# Tuning a minibinder against a SnoaL-like protein

The target is a SnoaL-like domain-containing protein from Myxococcota.

Target sequence: MTTDPKSIALAYIDACGRKDLDAVAPLLAQDMRFVGPGNTLTGSKPYLAVLRRLGPVWERSDVKKVFTDGADVCVIYDFVTPTAGSVPIVEWLRVAGGRIVSVTLFFDRVAFKPASDELARRAGS

Starting binder: SDMAEAARRLLRRINRAVDEGDGERAAELIERFEDLAPLFPLFSDDPEELEREYRKVKEKYERRFN

Modelled complex:
């Protein structure tokens, strides 16, 4: 069983890209914090709901680079979508006690707009 | 953002359906809003304001139909 922050972060990114939320859930601390470009969330349950709703536009995640500094892992990957193409993501994860305790996302919402518009259309129409 | 615009469009439609006494249409629109809401932290600028607006509309619905 690994508690290595890099291994945990990469397992999480891979599970998300496969949309395997059952594999994602045990990697998250229940009281984790999510920081997105718009606002923040607390708790793994509301965060898993976000990941579930991204499913229609999330074809895969293509990892490009990983940086580590102790408990901090920064993963640069492409979020591949049918509508917006490939959108670069910088995801900063912090790991404690073998679980992800925080996720901070950096991405260009303008580049992602065709995908987020598709999600809005599916829910709002 | 388009996410916030979609959310506010749904709120206006819910409000209208409630005012018209169409509880079935209002309930359908409420479900659509709730399907969208998990995405607000990623794609809307003020998700707390959207939640506050939704709460007001939801209470209006409940007063009239529940």
């Amino acid at each position: 069983m690994t508690t290595d922050p890099k291994s945990i972060a990469l397992a999480y990114i891979d599970a998300c890209g496969r949309k395997d939320l059952d594999a994602v859930a045990p990697l998250l601390a229940q009281d984790m914090r999510f920081v997105g470009p718009g606002n923040t969330l607390t708790g793994s349950k509301p965060y898993l709901a976000v990941l579930r709703r991204l499913g229609p536009v999330w074809e895969r995640s293509d990892v490009k680079k990983v940086f580590t500094d102790g408990a901090d892992v920064c993963v640069i990957y492409d979020f591949v979508t049918p509508t917006a193409g490939s959108v670069p993501i910088v995801e900063w994860l912090r790991v404690a006690g073998g679980r992800i305790v925080s996720v901070t996302l950096f991405f260009d919402r303008v580049a992602f707009k065709p995908a987020s518009d598709e999600l809005a259309r599916r829910a709002g129409s | 953002s388009d996410m916030a615009e979609a959310a506010r469009r749904l709120l206006r439609r819910i409000n209208r359906a409630v005012d018209e006494g169409d509880g079935e249409r209002a309930a359908e629109l409420i479900e659509r809003f709730e399907d969208l809401a998990p995405l607000f932290p990623l794609f809307s600028d003020d998700p707390e304001e959207l939640e506050r607006e939704y709460r007001k509309v939801k209470e209006k619905y409940e007063r009239r139909f529940n």

All structures and effects on binding described here are a model's predictions, plausible but unmeasured.

## The second helix and the loop after it

How does the binder respond to L36M/F43Y?

Result: The mutant underperforms badly in silico, so the start remains the working design. Leu36 originally lies against the target's Ala120 and Ala123, and Phe43 against its Leu54, Phe107, Phe112 and Ser116. The mutant has no reliable docking position. A tyrosine hydroxyl may suit those largely nonpolar surroundings poorly, though Met36 could also contribute.

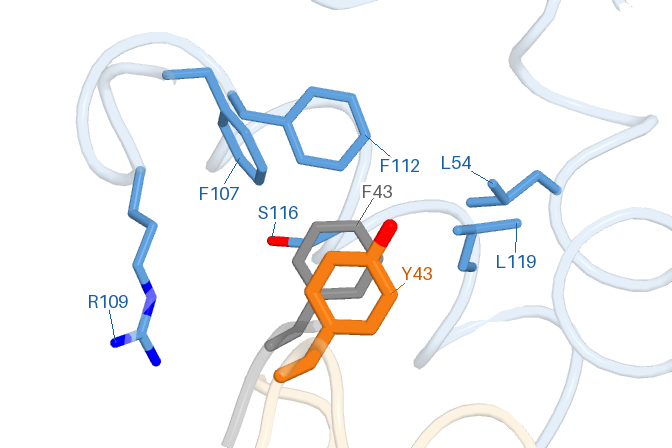
F43Y near the target's Leu54, Phe107 and Phe112, with the old side chain gray, the new one orange and target residues blue. Dashes in these pictures mark polar contacts in a single prediction; the text goes by what most predictions agree on, which may be fewer bonds.

What does L39Y/S44L do?

Result: It ranks worse. The binder's Leu39 normally nestles against the target's Arg53, Leu54 and Leu119, while Ser44 only grazes the target. With no trustworthy model of the new complex, crowding by the tyrosine ring is only a guess.

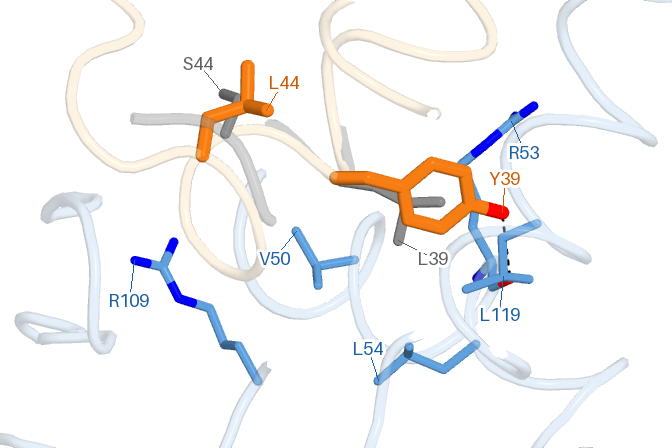
L39Y/S44L beside the target's Arg53, Leu54, Arg109 and Leu119.

What happens with D45G/E48M?

Result: The ranking is essentially unchanged, and the mutations are not kept. Gly45 gives up the aspartate's salt bridge to the target's Arg109, and Met48 loses a faint contact with its Asn39. That salt bridge seems dispensable, at least in this pairing.

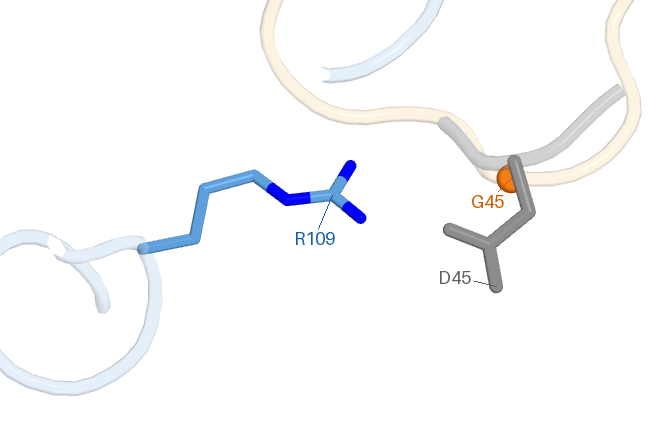
D45G beside the target's Arg109.

How does S44E fare on its own?

Result: It outperforms the start in silico and becomes the working design. Like the serine, Glu44 only brushes the target's Gly38 and Arg109, now with Asn39 too. The binder's Phe43 gains a backbone hydrogen bond to Arg109, so the benefit may be indirect.

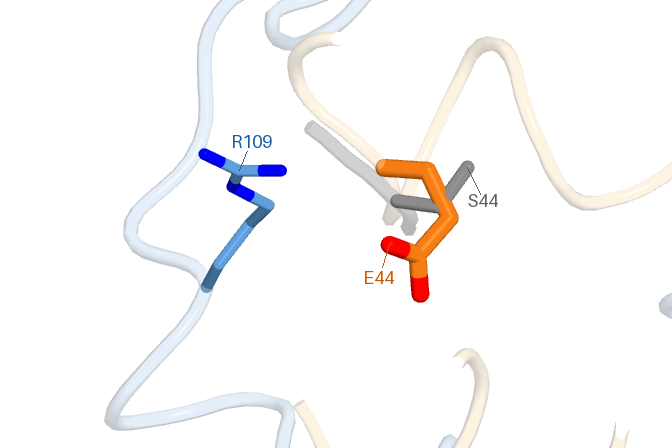
S44E beside the target's Arg109.

What about L39F/E44H?

Result: This mutant ranks worse and cannot be placed on the target with confidence. It replaces both the light contacts of Glu44 and the leucine that meets the target's Arg53, Leu54 and Leu119. As with tyrosine, a rigid ring may fit poorly at binder position 39, but neither ring is tested alone.

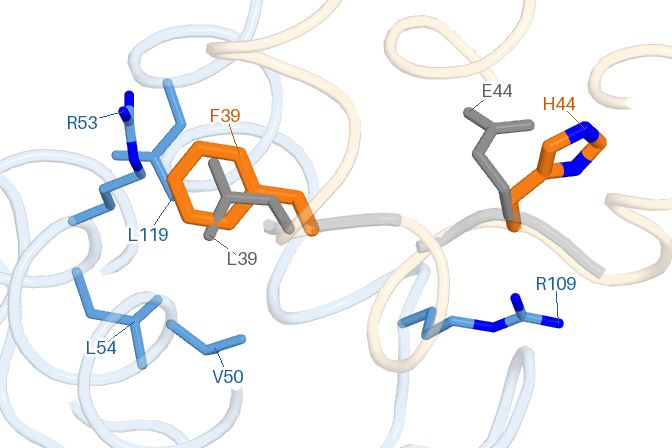
L39F/E44H near the target's Arg53, Leu54, Arg109 and Leu119.

Where does D35W/E44V land?

Result: It ranks better, and both mutations carry forward. Trp35 loses the aspartate's salt bridge to the target's Arg53 but keeps the packing and backbone hydrogen bond there, and reaches the target's Leu119 and Ala123. The binder's Arg32 also settles against Ala123. Val44 remains peripheral, and Phe43's recently gained hydrogen bond disappears. Broad nonpolar coverage by the indole ring plausibly outweighs these losses, though the valine may share the credit.

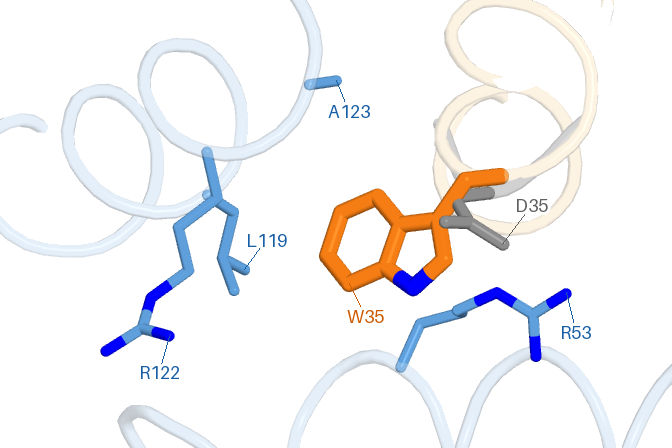
D35W among the target's Arg53, Leu119, Arg122 and Ala123.

How does F43Y/P47R compare?

Result: It falls far below the working design in silico. Tyr43 still meets the target's Phe107, Phe112 and Ser116 but loses Leu54. Arg47 keeps the proline's contact with the target's Asn39 and adds a hydrogen bond to the backbone of its Thr40. Both mutants containing Tyr43 do badly, which casts suspicion on the hydroxyl, an expensive group to bury without a partner.

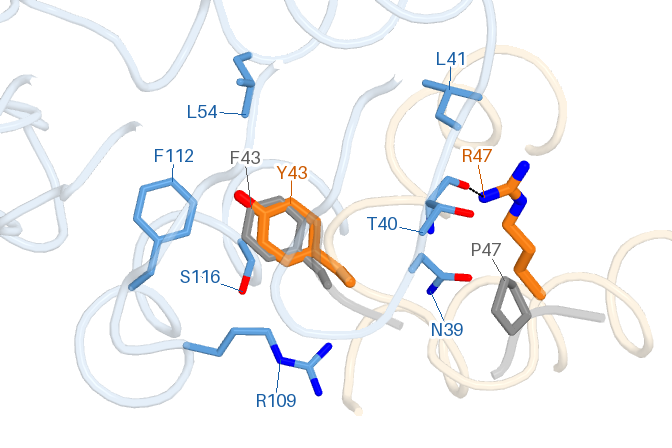
F43Y/P47R with the target's Asn39, Thr40, Leu54 and Phe112.

## The first helix and its neighbors at the interface

What comes of D2S/M3I?

Result: The mutant outperforms the working design in silico and takes its place. Asp2 and Met3 make only glancing contacts by this stage. Ser2 now hydrogen-bonds to the target's Asp117, and Ile3 packs against its Ser116, Leu119 and Ala120. Removing a negative charge near Asp117 and seating a branched hydrophobic group could each help.

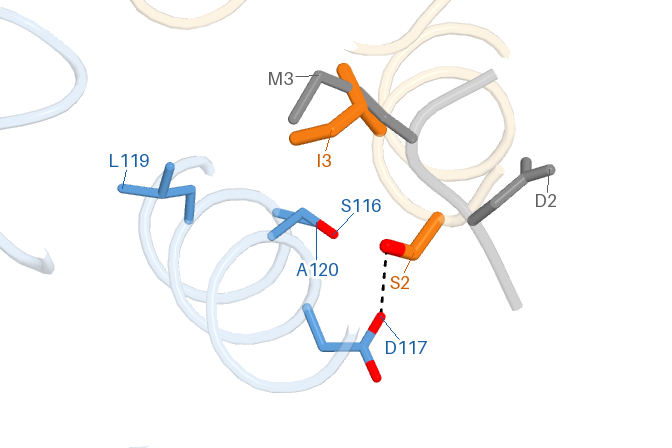
D2S/M3I beside the target's Ser116, Asp117, Leu119 and Ala120.

What is the effect of A6L/P41L?

Result: The ranking is far worse, and no dependable complex emerges. In the working design, Ala6 sits against the target's Ala120, perhaps with little room to spare. Pro41 packs on the target's Phe34 and Leu41 and forms a backbone hydrogen bond with its Asn39. Leucine could crowd the first site or loosen the backbone shape that proline sets at the second.

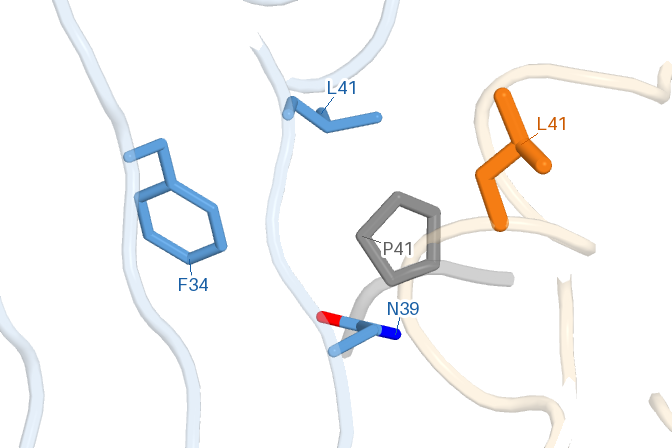
P41L near the target's Phe34, Asn39 and Leu41.

How does S1M/L10F perform?

Result: It ranks better and is the new working design. Leu10 scarcely reaches the target's Ala123, whereas Phe10 covers Ala123, Gly124 and Ser125, small residues that leave room for a flat ring. Met1 adds only light contacts. The gain comes even though Ser2 lets go of the target's Asp117 and Ile3 of its Leu119, so the serine's hydrogen bond appears optional.

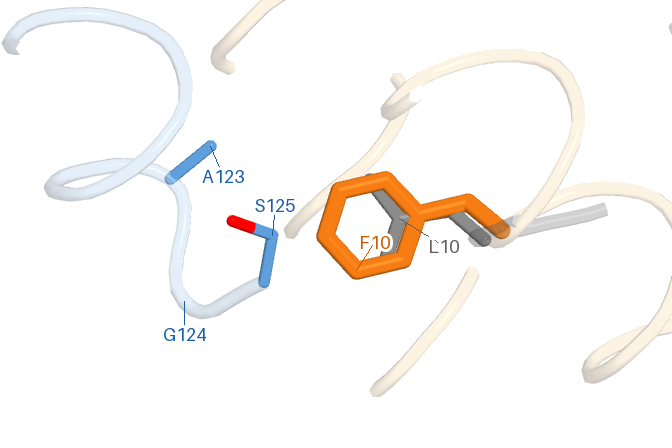
L10F beside the target's Ala123, Gly124 and Ser125.

What does F10N/P38A bring?

Result: A large drop in the ranking. The small, polar Asn10 holds none of the phenylalanine's contacts. Ala38 leans on the target's Arg53, where the proline rested on its Ala49. Among other shifts, the binder's Leu39 loses the target's Leu54 and Phe43 stops packing on its Arg109, suggesting that the disturbance spreads.

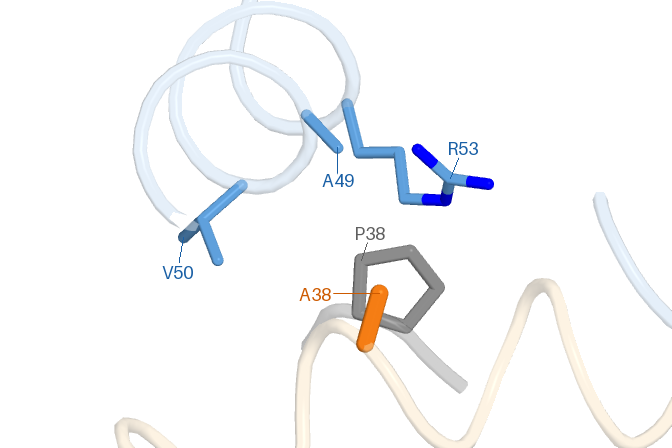
P38A near the target's Ala49, Val50 and Arg53.

## The aromatic side chains and the prolines

How does the design take W35Q/F43L?

Result: It underperforms by a wide margin in silico. Gln35 holds the target's Arg53 but loses Arg122 and Ala123, which the tryptophan covers in the working design. Phe43 there spans the target's Leu54, Phe107, Arg109, Phe112 and Ser116 and again hydrogen-bonds to Arg109 through its backbone; Leu43 retains only Phe112 and Ser116. Both replacements seem too small to cover the same surface.

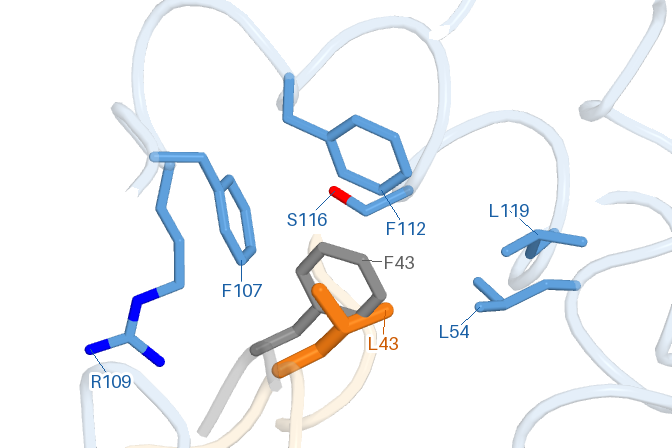
F43L among the target's Leu54, Phe107, Phe112 and Ser116.

What follows from P41W/F43A?

Result: This pair ranks far worse and leaves the binder's placement uncertain. Pro41 had made backbone hydrogen bonds with the target's Gly38 and Asn39 while touching its Leu41. Tryptophan may be too bulky there, and alanine would leave the space of the Phe43 ring largely empty.

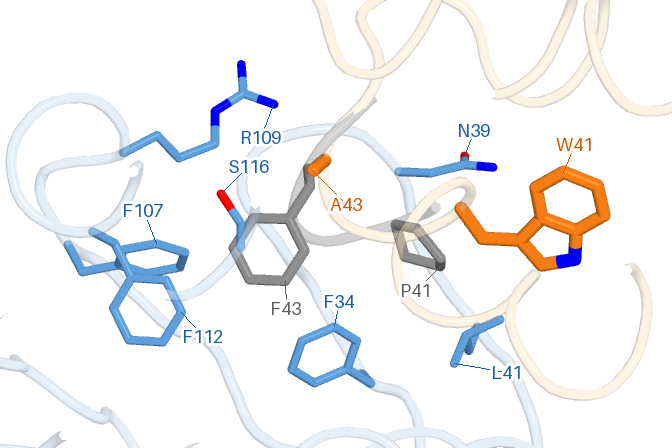
P41W/F43A laid onto the earlier design's pose, near the target's Phe34, Asn39, Leu41, Phe107 and Phe112.

How does F10L/W35Y measure up?

Result: It underperforms the working design in silico. Of the three target residues under Phe10, Leu10 packs only on Ser125. Tyr35 keeps the target's Arg53 and Ala123 but misses Arg122. Each smaller side chain covers less, which probably accounts for the decline.

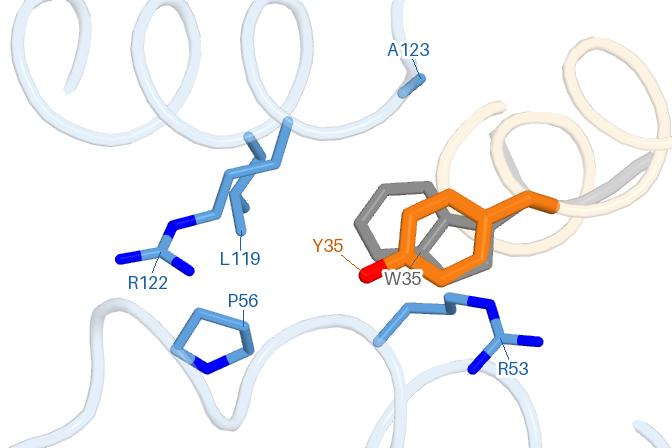
W35Y beside the target's Arg53, Arg122 and Ala123.

What happens under P38I/L39A?

Result: The mutant ranks much worse, with no convincing bound arrangement. Isoleucine changes the shape that Pro38 presents to the target's Ala49, and alanine probably cannot span the target's Arg53, Leu54 and Leu119 as Leu39 does. Either could be responsible.

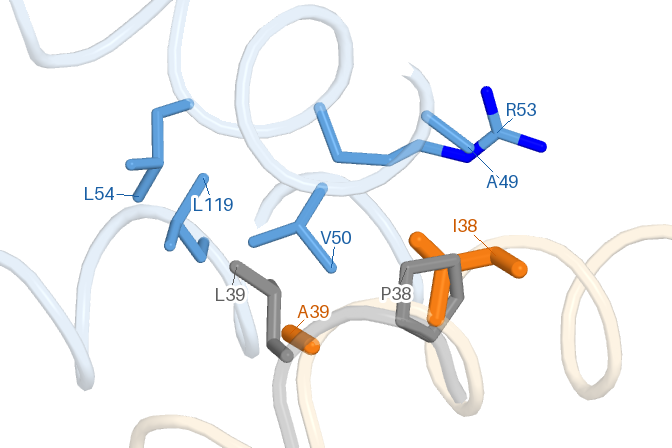
P38I/L39A near the target's Ala49, Arg53, Leu54 and Leu119.

And F10L/R13K?

Result: It ranks worse. Leu10 just skims the target's Ala123, while Lys13 keeps the arginine's charge and its faint contact with the target's Gly124. Since position 13 changes so little, the missing ring is the likelier cause.

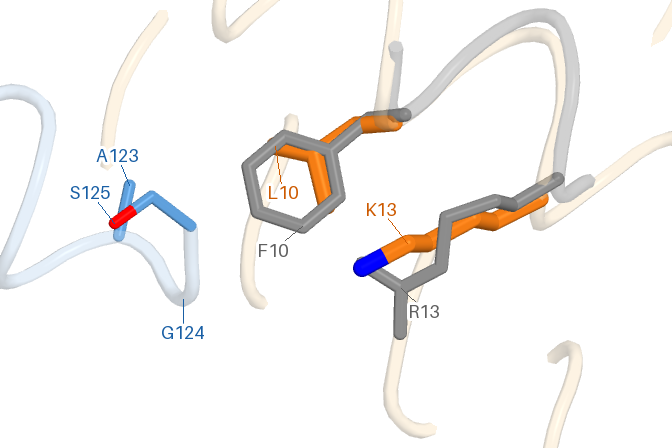
F10L/R13K beside the target's Ala123, Gly124 and Ser125.

What does P38Q/F43T change?

Result: The mutant underperforms severely in silico. Gln38 keeps the proline's contact with the target's Ala49 and adds packing and a hydrogen bond to its Arg53. Thr43, however, loses the target's Leu54 and Phe107 and only brushes Arg109, Phe112 and Ser116. The binder's Pro41 also loses its backbone hydrogen bond to the target's Asn39. The new polar contact apparently cannot make up for the lost hydrophobic packing.

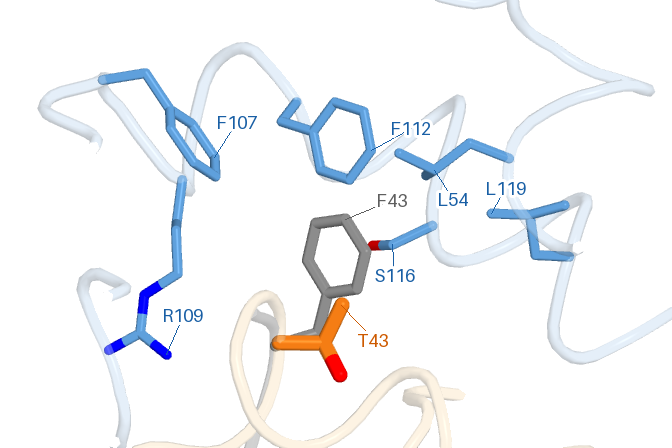
F43T among the target's Leu54, Phe107, Phe112 and Ser116.

## What this target wants

The best design carries S1M/D2S/M3I/L10F/D35W/S44V relative to the start. It ranks far better than the starting binder, and its interface is predicted with confidence.

Final binder: MSIAEAARRFLRRINRAVDEGDGERAAELIERFEWLAPLFPLFVDDPEELEREYRKVKEKYERRFN

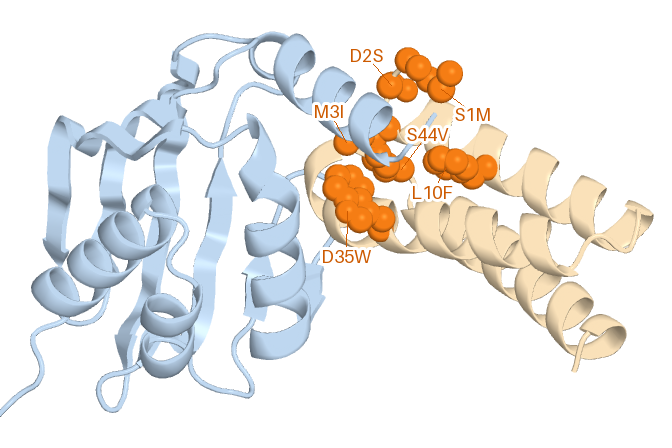
The whole final complex, with the target pale blue, the binder pale orange and side chains that differ from the start as orange spheres.

The predictions favor a hydrophobic center on the binder's second helix. Phe43 sits by the target's Leu54, Phe107 and Phe112, and Leu39 by its Arg53, Leu54 and Leu119. Leu42, never mutated here, meets the target's Phe34, Val50, Leu54 and Phe107. Prolines are favored at binder positions 38 and 41, the former against the target's Ala49 and the latter making backbone hydrogen bonds to its Gly38 and Asn39.

Around that center, the predictions favor large rings: Trp35 across the target's Arg53, Arg122 and Ala123, and Phe10 over its last three residues. Near the target's Ser116, Asp117 and Ala120, they favor a branched hydrophobic residue at binder position 3 and an uncharged one at 2. Position 44 accepts glutamate or valine, and the salt bridges from binder positions 35 and 45 appear expendable.

The changes to avoid, by these predictions, are a hydroxyl or a smaller side chain at binder position 43, a ring or alanine at 39, smaller residues in place of Phe10 or Trp35, and loss of either interface proline. Because each was tested alongside a second mutation, these preferences are inferred from recurring patterns.